Student: The target is a DUF4143 domain-containing protein from Candidatus Atribacteria bacterium HGW-Atribacteria-1, possibly just one domain of it.

Target sequence: MSCIEETQYFSLLPIFSYSLKIQRVNPKKIISLDNGLRSAVAFKFSQDRGKLAENLVGLTLQIRGEQKEIFYWKSRGEVDFVVKENNHLSAINVCFSNTIPDRETKSLLEFKQEFQNVKNIILLTEDLQKEENGIKFIPLWKWLIY

Starting 80-residue minibinder: NIEKIEKQLKQLFKQLFELAFYIREDPKNKKLKKAFKKVKKNAKKLFKILKKSSKDSKKEKKIVKRGEEFFKIMEKLVNQ

The two are predicted to dock like this:
């Protein structure tokens, strides 16, 4: 039984900024593994298919990247995950649905304009696969196993 | 061929995700957990076939690692 592994119920993501003070004063984003935290804090997350997809991606990124730092980013819009690997940045939004609201692509393009060395901007989708305006649209299932 | 295998894996992934969602809504439902285990078993079989279709040892190693990570996370999502 991996009780120690099962006691890790939350991951807290800082906001992406090169300023440690800005990271420190901004809220952390909660990525939750555990149904047992069905307290008032965790209740909202268990009812949302979109949040479940986001949690799945966040946990996957954490397992994949021992030497990668993982953040969220917020400006006018929001980027769900920012992955910093050495000098390269990747921005990832999760939109597991049949339609892609403009805000999902606009926030990714805003991130690319704001920061240098942005290697990838990715939108994880239900079915849509294409590349448009520098955004890689990748079905979530494909991203998870390839 | 690989295209057929990928279509089937896509369907099984959607089933696993849907089952995980409903199990988290009703964690005591043994029928849902049994269905999840069965779909996961079938997905593992297809994943094994996909692995064998790889002709590049680097791609094969990546696919194996990604599959193990995915199934580990899905198991944790439904068993907490």
């Amino acid at each position: 039984m991996s009780c120690i592994e099962e006691t890790q119920y939350f991951s807290l993501l800082p906001i992406f900024s090169y300023s440690l003070k800005i990271q420190r004063v901004n809220p952390k984003k909660i990525i939750s593994l555990d149904n047992g935290l069905r307290s008032a804090v965790a209740f909202k997350f268990s009812q949302d298919r979109g949040k479940l997809a986001e949690n799945l991606v966040g946990l996957t990124l954490q397992i994949r990247g021992e030497q990668k730092e993982i953040f969220y980013w917020k400006s006018r819009g929001e980027v769900d995950f920012v992955v910093k690997e050495n000098n390269h940045l990747s921005a990832i939004n999760v939109c597991f649905s049949n339609t892609i609201p403009d805000r999902e692509t606009k926030s990714l393009l805003e991130f690319k304009q704001e920061f240098q060395n942005v290697k990838n901007i990715i939108l994880l989708t239900e079915d849509l696969q294409k590349e448009e305006n520098g955004i890689k649209f990748i079905p979530l299932w494909k991203w998870l196993i390839y | 061929n690989i295209e057929k295998i990928e279509k089937q894996l896509k369907q099984l992934f959607k089933q696993l995700f849907e089952l995980a969602f409903y199990i988290r809504e009703d964690p005591k439902n043994k029928k849902l957990k049994k269905a999840f285990k069965k779909v996961k078993k079938n997905a593992k079989k297809l994943f094994k076939i996909l692995k064998k279709s790889s002709k590049d040892s680097k791609k094969e190693k990546k696919i194996v690692k990604r599959g193990e990570e995915f199934f580990k996370i899905m198991e944790k999502l439904v068993n907490q």

What is the site like?

Tutor: It is mostly helical, with hydrophobic target residues such as Leu52, Leu56, Phe96, Trp141 and Ile145 alongside charged Arg49, Arg64, Glu126 and Asp127. The binder meets it mainly through helices 1 and 3. Every structure and binding outcome here is computed rather than measured.

Student: Each candidate is compared with the parent sequence, the best design so far. Take R66Y: in helix 3, binder Arg66 touches the target's Arg64, Ile145 and Tyr146, and hydrogen-bonds to the Tyr146 backbone.

Tutor: It is predicted to bind much worse. Tyrosine keeps those neighbors but loses the hydrogen bond, which may outweigh removing a positive charge near Arg64.

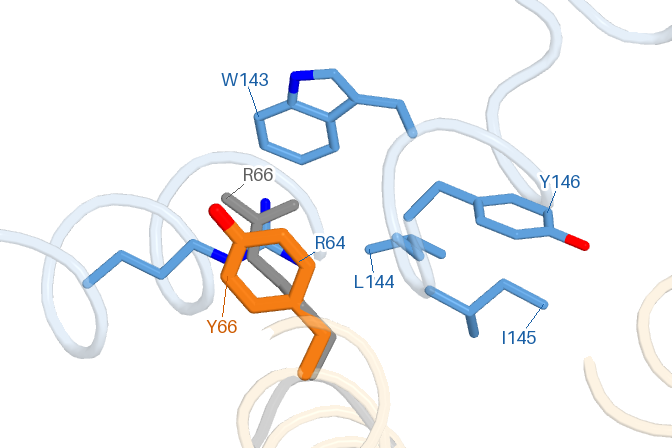
R66Y near target Arg64, Ile145 and Tyr146, with the old side chain gray, the new one orange and target residues blue. In every panel, a dashed line is a polar contact in that particular model; the description keeps to bonds found in a majority of the models.

Student: What about F17R? Phe17, in helix 1, rests against target Arg49, Leu52, Ala53 and Phe96.

Tutor: Predicted affinity decreases sharply, and no reliable binding arrangement emerges. A positive charge probably suits neither this largely nonpolar pocket nor nearby Arg49.

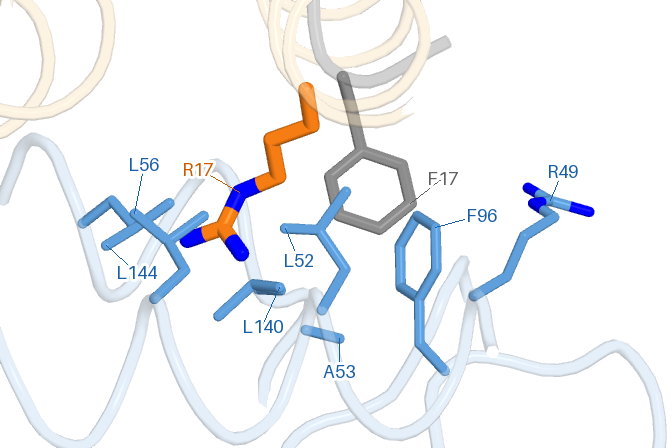
F17R laid onto the parent's pose, near target Arg49, Leu52, Ala53 and Phe96.

Student: And F21M, a turn further along, where Phe21 contacts target Asp48, Arg49 and Leu52?

Tutor: That is predicted to be neutral, so Phe21 stays. Methionine keeps those contacts and reaches target Phe45, suggesting that a flexible hydrophobic chain can replace the ring.

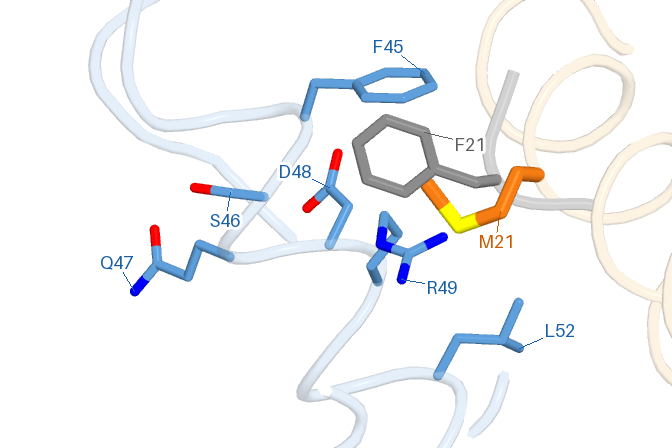
F21M near target Phe45, Asp48, Arg49 and Leu52.

Student: Suppose F13Y, F17N and R66H come together. Besides the Phe17 and Arg66 contacts, this involves Phe13 in helix 1, nestled among target Leu56, Phe96, Leu140, Trp141 and Leu144.

Tutor: The combination is predicted to be strongly deleterious, and the binder cannot be placed with confidence. Adding polar groups to hydrophobic pockets may be responsible, but no single substitution can be blamed.

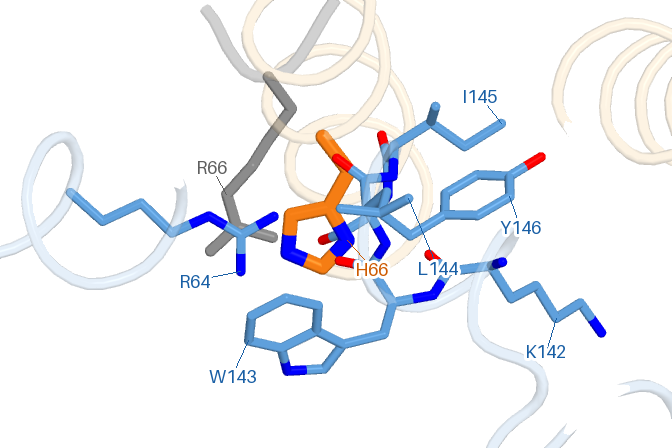
R66H laid onto the parent's pose, near target Arg64, Ile145 and Tyr146.

Student: In helix 1, Arg24 hydrogen-bonds to target Asn35 and the Leu33 backbone, and touches Leu52. What does R24A do?

Tutor: Predicted affinity increases, and this becomes the parent sequence. Alanine only grazes target Ser39, but binder Leu9 now meets target Trp141 and Ile145, and binder Tyr22 hydrogen-bonds to Arg49. Removing the long side chain may let the helix settle better, although binder Lys14 loses its salt bridge to Glu126.

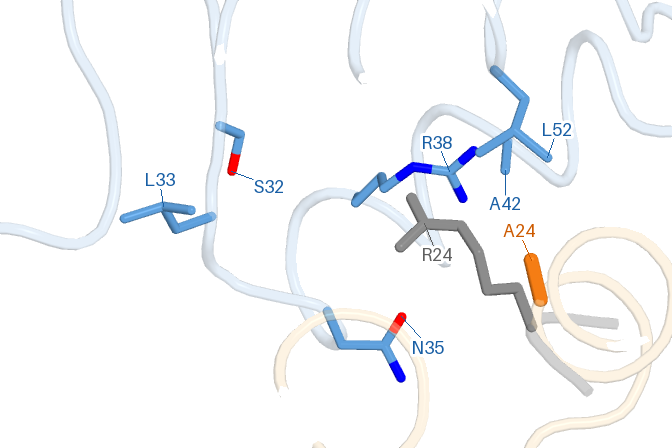
R24A near target Leu33, Asn35, Arg38 and Leu52.

Student: How about F21E, E25Y and R66Y? Phe21 now touches target Gln47, Arg49 and Leu52, Glu25 in helix 1 brushes Ser46 and Gln47, and Arg66 still bonds to the Tyr146 backbone.

Tutor: This candidate is predicted to bind far worse. Glu21 retains only Arg49, Tyr25 finds no stable partner, and Tyr66 again lacks the hydrogen bond. R66Y could account for much of the loss, leaving the other effects uncertain.

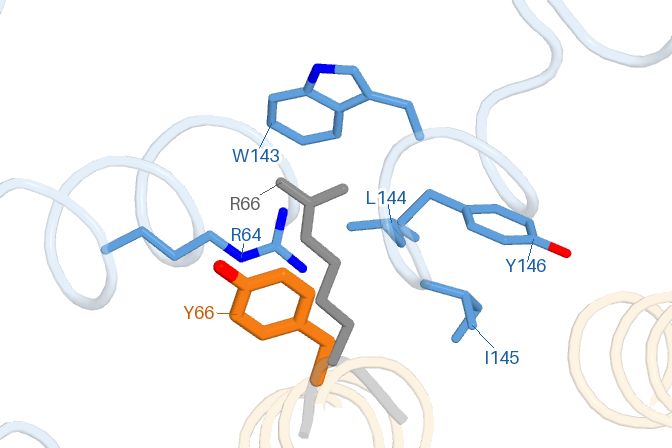
R66Y near target Arg64, Ile145 and Tyr146.

Student: Early in helix 1, Glu6 lies against target Trp141 and Tyr146, hydrogen-bonding to the latter. What happens with E6L?

Tutor: Predicted affinity drops steeply. Leucine touches only Tyr146, without the hydrogen bond, and binder Arg66 loses its backbone bond too. Leucine seems to unsettle this edge, though which loss matters is unclear.

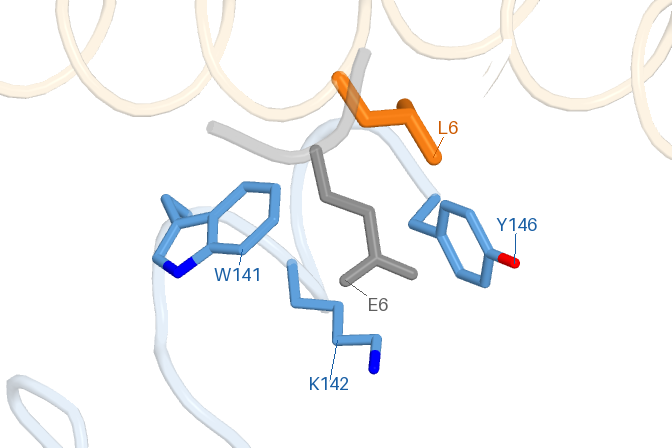
E6L near target Trp141 and Tyr146.

Student: And F13L, with Phe13 sitting among target Phe96, Leu140, Trp141 and Leu144?

Tutor: It is predicted to be highly deleterious. Leucine leaves those residues and contacts only Ile145, while binder Glu6 and Leu9 lose Trp141. The pocket probably needs the ring's size and flat shape.

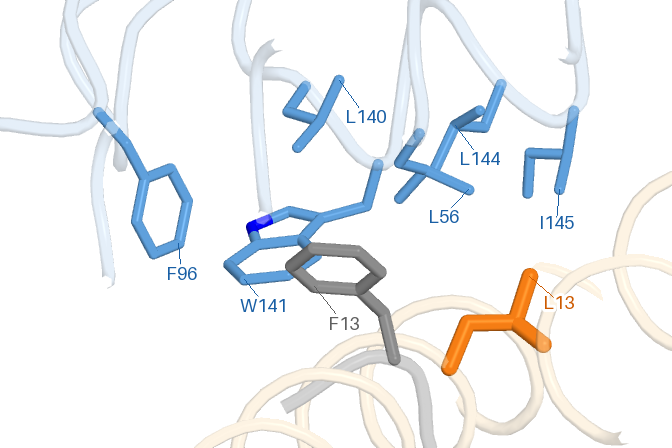
F13L near target Phe96, Leu140, Trp141, Leu144 and Ile145.

Student: Consider E6P, E25G and F70L. Glu6 and Glu25 sit as before, and Phe70 in helix 3 covers target Leu56, Leu144 and Ile145.

Tutor: Together they are predicted to bind worse. Pro6 only skims Trp141 and Tyr146, Gly25 has no lasting contact, and Leu70 no longer reaches Leu56. Proline and glycine can also destabilize helices, so the cause could be shared.

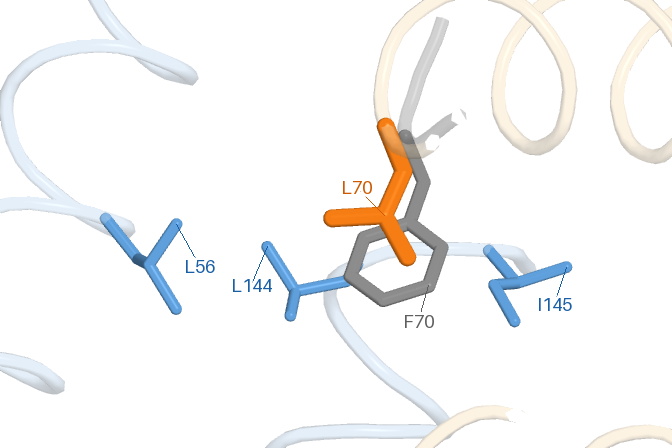
F70L near target Leu56, Leu144 and Ile145.

Student: Lys14, in helix 1, has no consistent target contact in this parent. What does K14F give?

Tutor: The substitution is predicted to be beneficial and is carried forward. Phe14 lies against target Glu126 and Trp141, probably adding useful buried surface beside the Phe13 pocket.

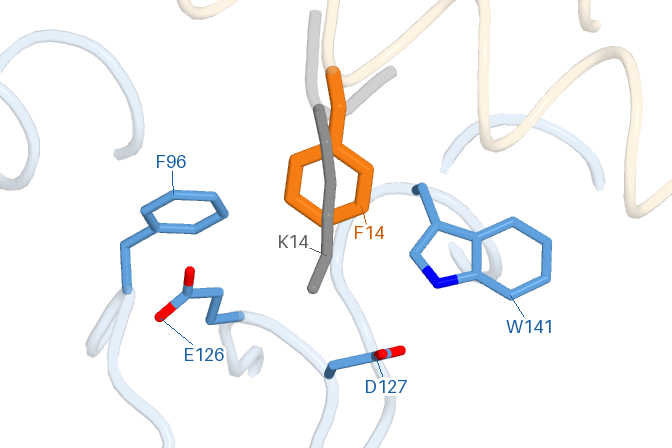
K14F near target Phe96, Glu126, Asp127 and Trp141.

Student: Now A24V, I63L and M74F. Ala24 lightly touches target Asn35, while in helix 3 binder Ile63 meets target Ile145 and Tyr146, and Met74 meets Leu56.

Tutor: This candidate is predicted to bind better and becomes the parent sequence. Val24 grazes Asn35 and Arg38, while Leu63 and Phe74 keep their predecessors' partners. Binder Phe13 regains Leu56, and binder Glu69 forms a salt bridge with Arg64. The hydrophobic fit may be snugger, but the credit belongs to the set.

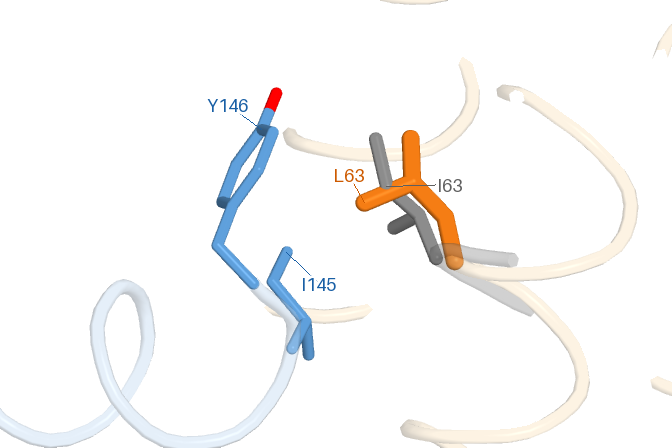
I63L near target Ile145 and Tyr146.

Student: What about K10V? Lys10, in helix 1, forms a salt bridge with target Asp127 and leans on Trp141.

Tutor: Predicted affinity decreases greatly, and the binder shifts. Valine touches Trp141 and Leu144, binder Lys7 takes over Asp127, and Phe13 loses Leu56, Phe96 and Leu140. The original salt bridge likely helps keep helix 1 in register.

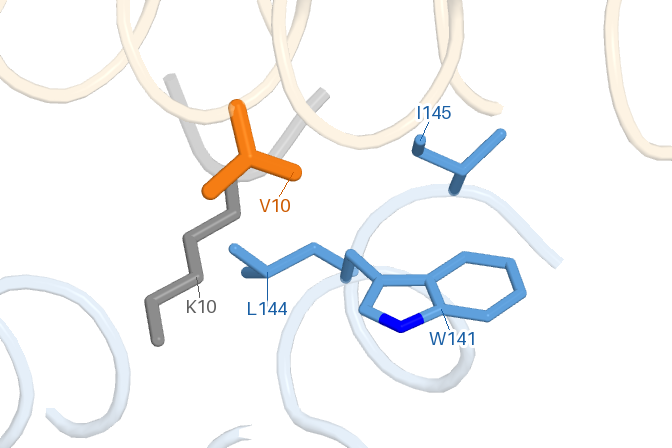
K10V with the old binder laid onto the new pose, near target Trp141, Leu144 and Ile145.

Student: And L63G, where binder Leu63 rests on target Ile145 and Tyr146?

Tutor: It is predicted to bind much worse. Glycine makes only a glancing contact with Tyr146, and binder Phe70 loses Ile145. Removing the side chain probably uncovers this hydrophobic patch and may loosen helix 3.

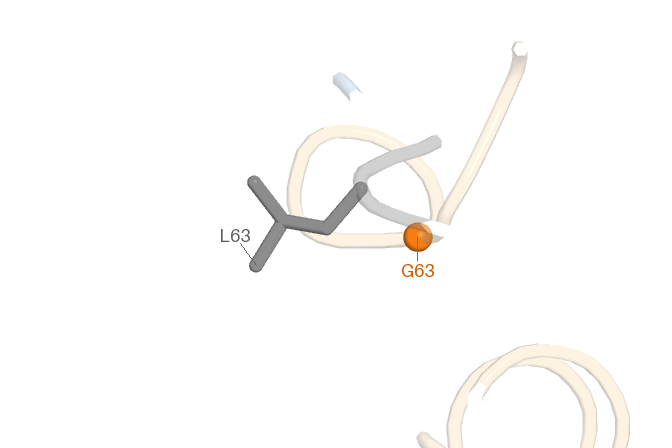
L63G with the old binder laid onto the new pose, and no target residue close enough to draw.

Student: Phe14 touches target Glu126 and Trp141. How does F14W fare?

Tutor: Predicted affinity is essentially unchanged, so Phe14 remains. Tryptophan keeps Glu126 and trades Trp141 for Phe96, suggesting that either ring can serve here.

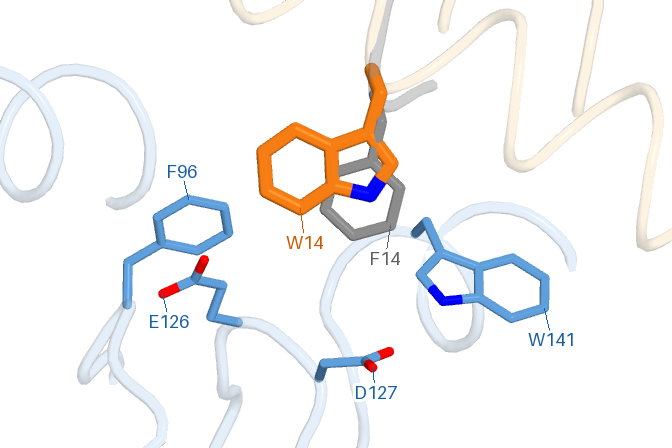
F14W near target Phe96, Glu126, Asp127 and Trp141.

Student: What of E6Y, with Glu6 still touching target Trp141 and hydrogen-bonding to Tyr146?

Tutor: It is predicted to be neutral, and the parent keeps Glu6. Tyrosine lies against Ile145 and Tyr146 without the hydrogen bond, so that bond appears dispensable. The broad ring may compensate where leucine does not.

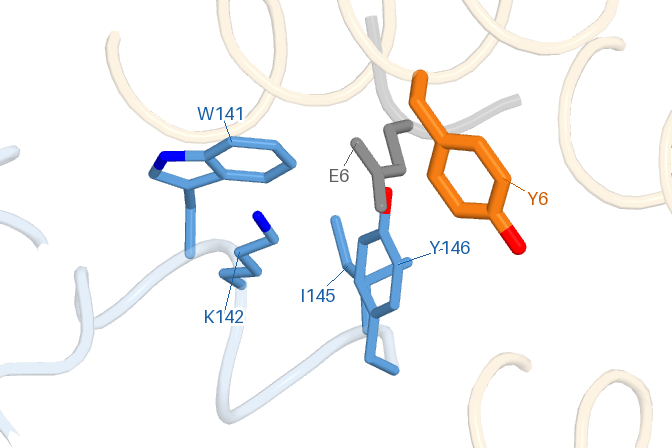
E6Y near target Trp141, Ile145 and Tyr146.

Student: Take F17Y, V24S and E25Y. Phe17 sits among target Arg49, Leu52, Ala53 and Phe96, Val24 brushes Asn35 and Arg38, and Glu25 is near the like-charged Asp48.

Tutor: The set is predicted to be strongly deleterious. Tyr17 hydrogen-bonds to the Arg49 and Ala53 backbones, Ser24 meets target Leu37, and Tyr25 meets Leu37 and Phe45. These plausible-looking contacts do not explain the loss, and no substitution is tested alone.

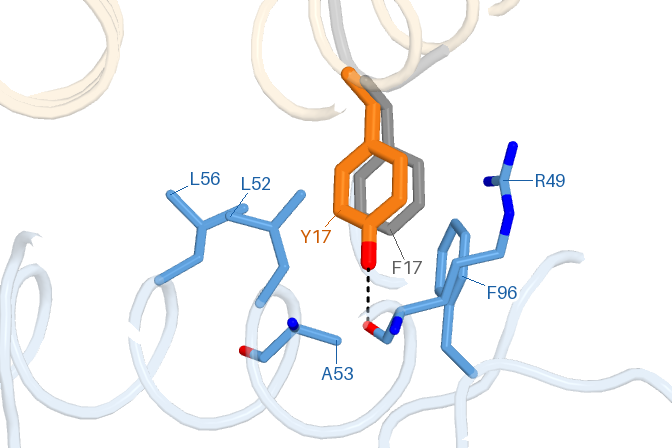
F17Y near target Arg49, Leu52, Ala53, Leu56 and Phe96.

Student: Which design is best overall?

Tutor: The one carrying K14F, R24V, I63L and M74F relative to the start. It is predicted to bind far better than the starting design, with a confidently modelled interface.

Its sequence is: NIEKIEKQLKQLFFQLFELAFYIVEDPKNKKLKKAFKKVKKNAKKLFKILKKSSKDSKKEKKLVKRGEEFFKIFEKLVNQ

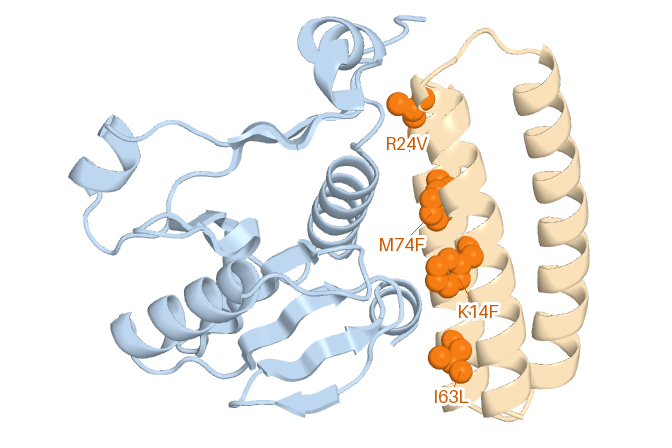
The final complex, with the target pale blue, the binder pale orange and side chains that differ from the start as orange spheres.

Student: So what does this target want from a binder?

Tutor: The predictions favor a hydrophobic face centered on binder Phe13 and Phe17, which fill the surface around target Leu52, Leu56, Phe96 and Trp141. Beside them, position 14 takes phenylalanine or tryptophan, 21 takes phenylalanine or methionine, and 24 does better small than as arginine. In helix 3, binder Leu63 and Phe70 cover target Ile145, while Ile73, Phe74 and Leu77 extend the interface, though their separate contributions are untested.

At the edges, the predictions favor binder Lys10 paired with target Asp127, glutamate or tyrosine at 6, and arginine at 66, although its backbone hydrogen bond is absent from the final model. They argue against leucine at 6 or 13, valine at 10, arginine at 17, glycine at 63 and tyrosine at 66.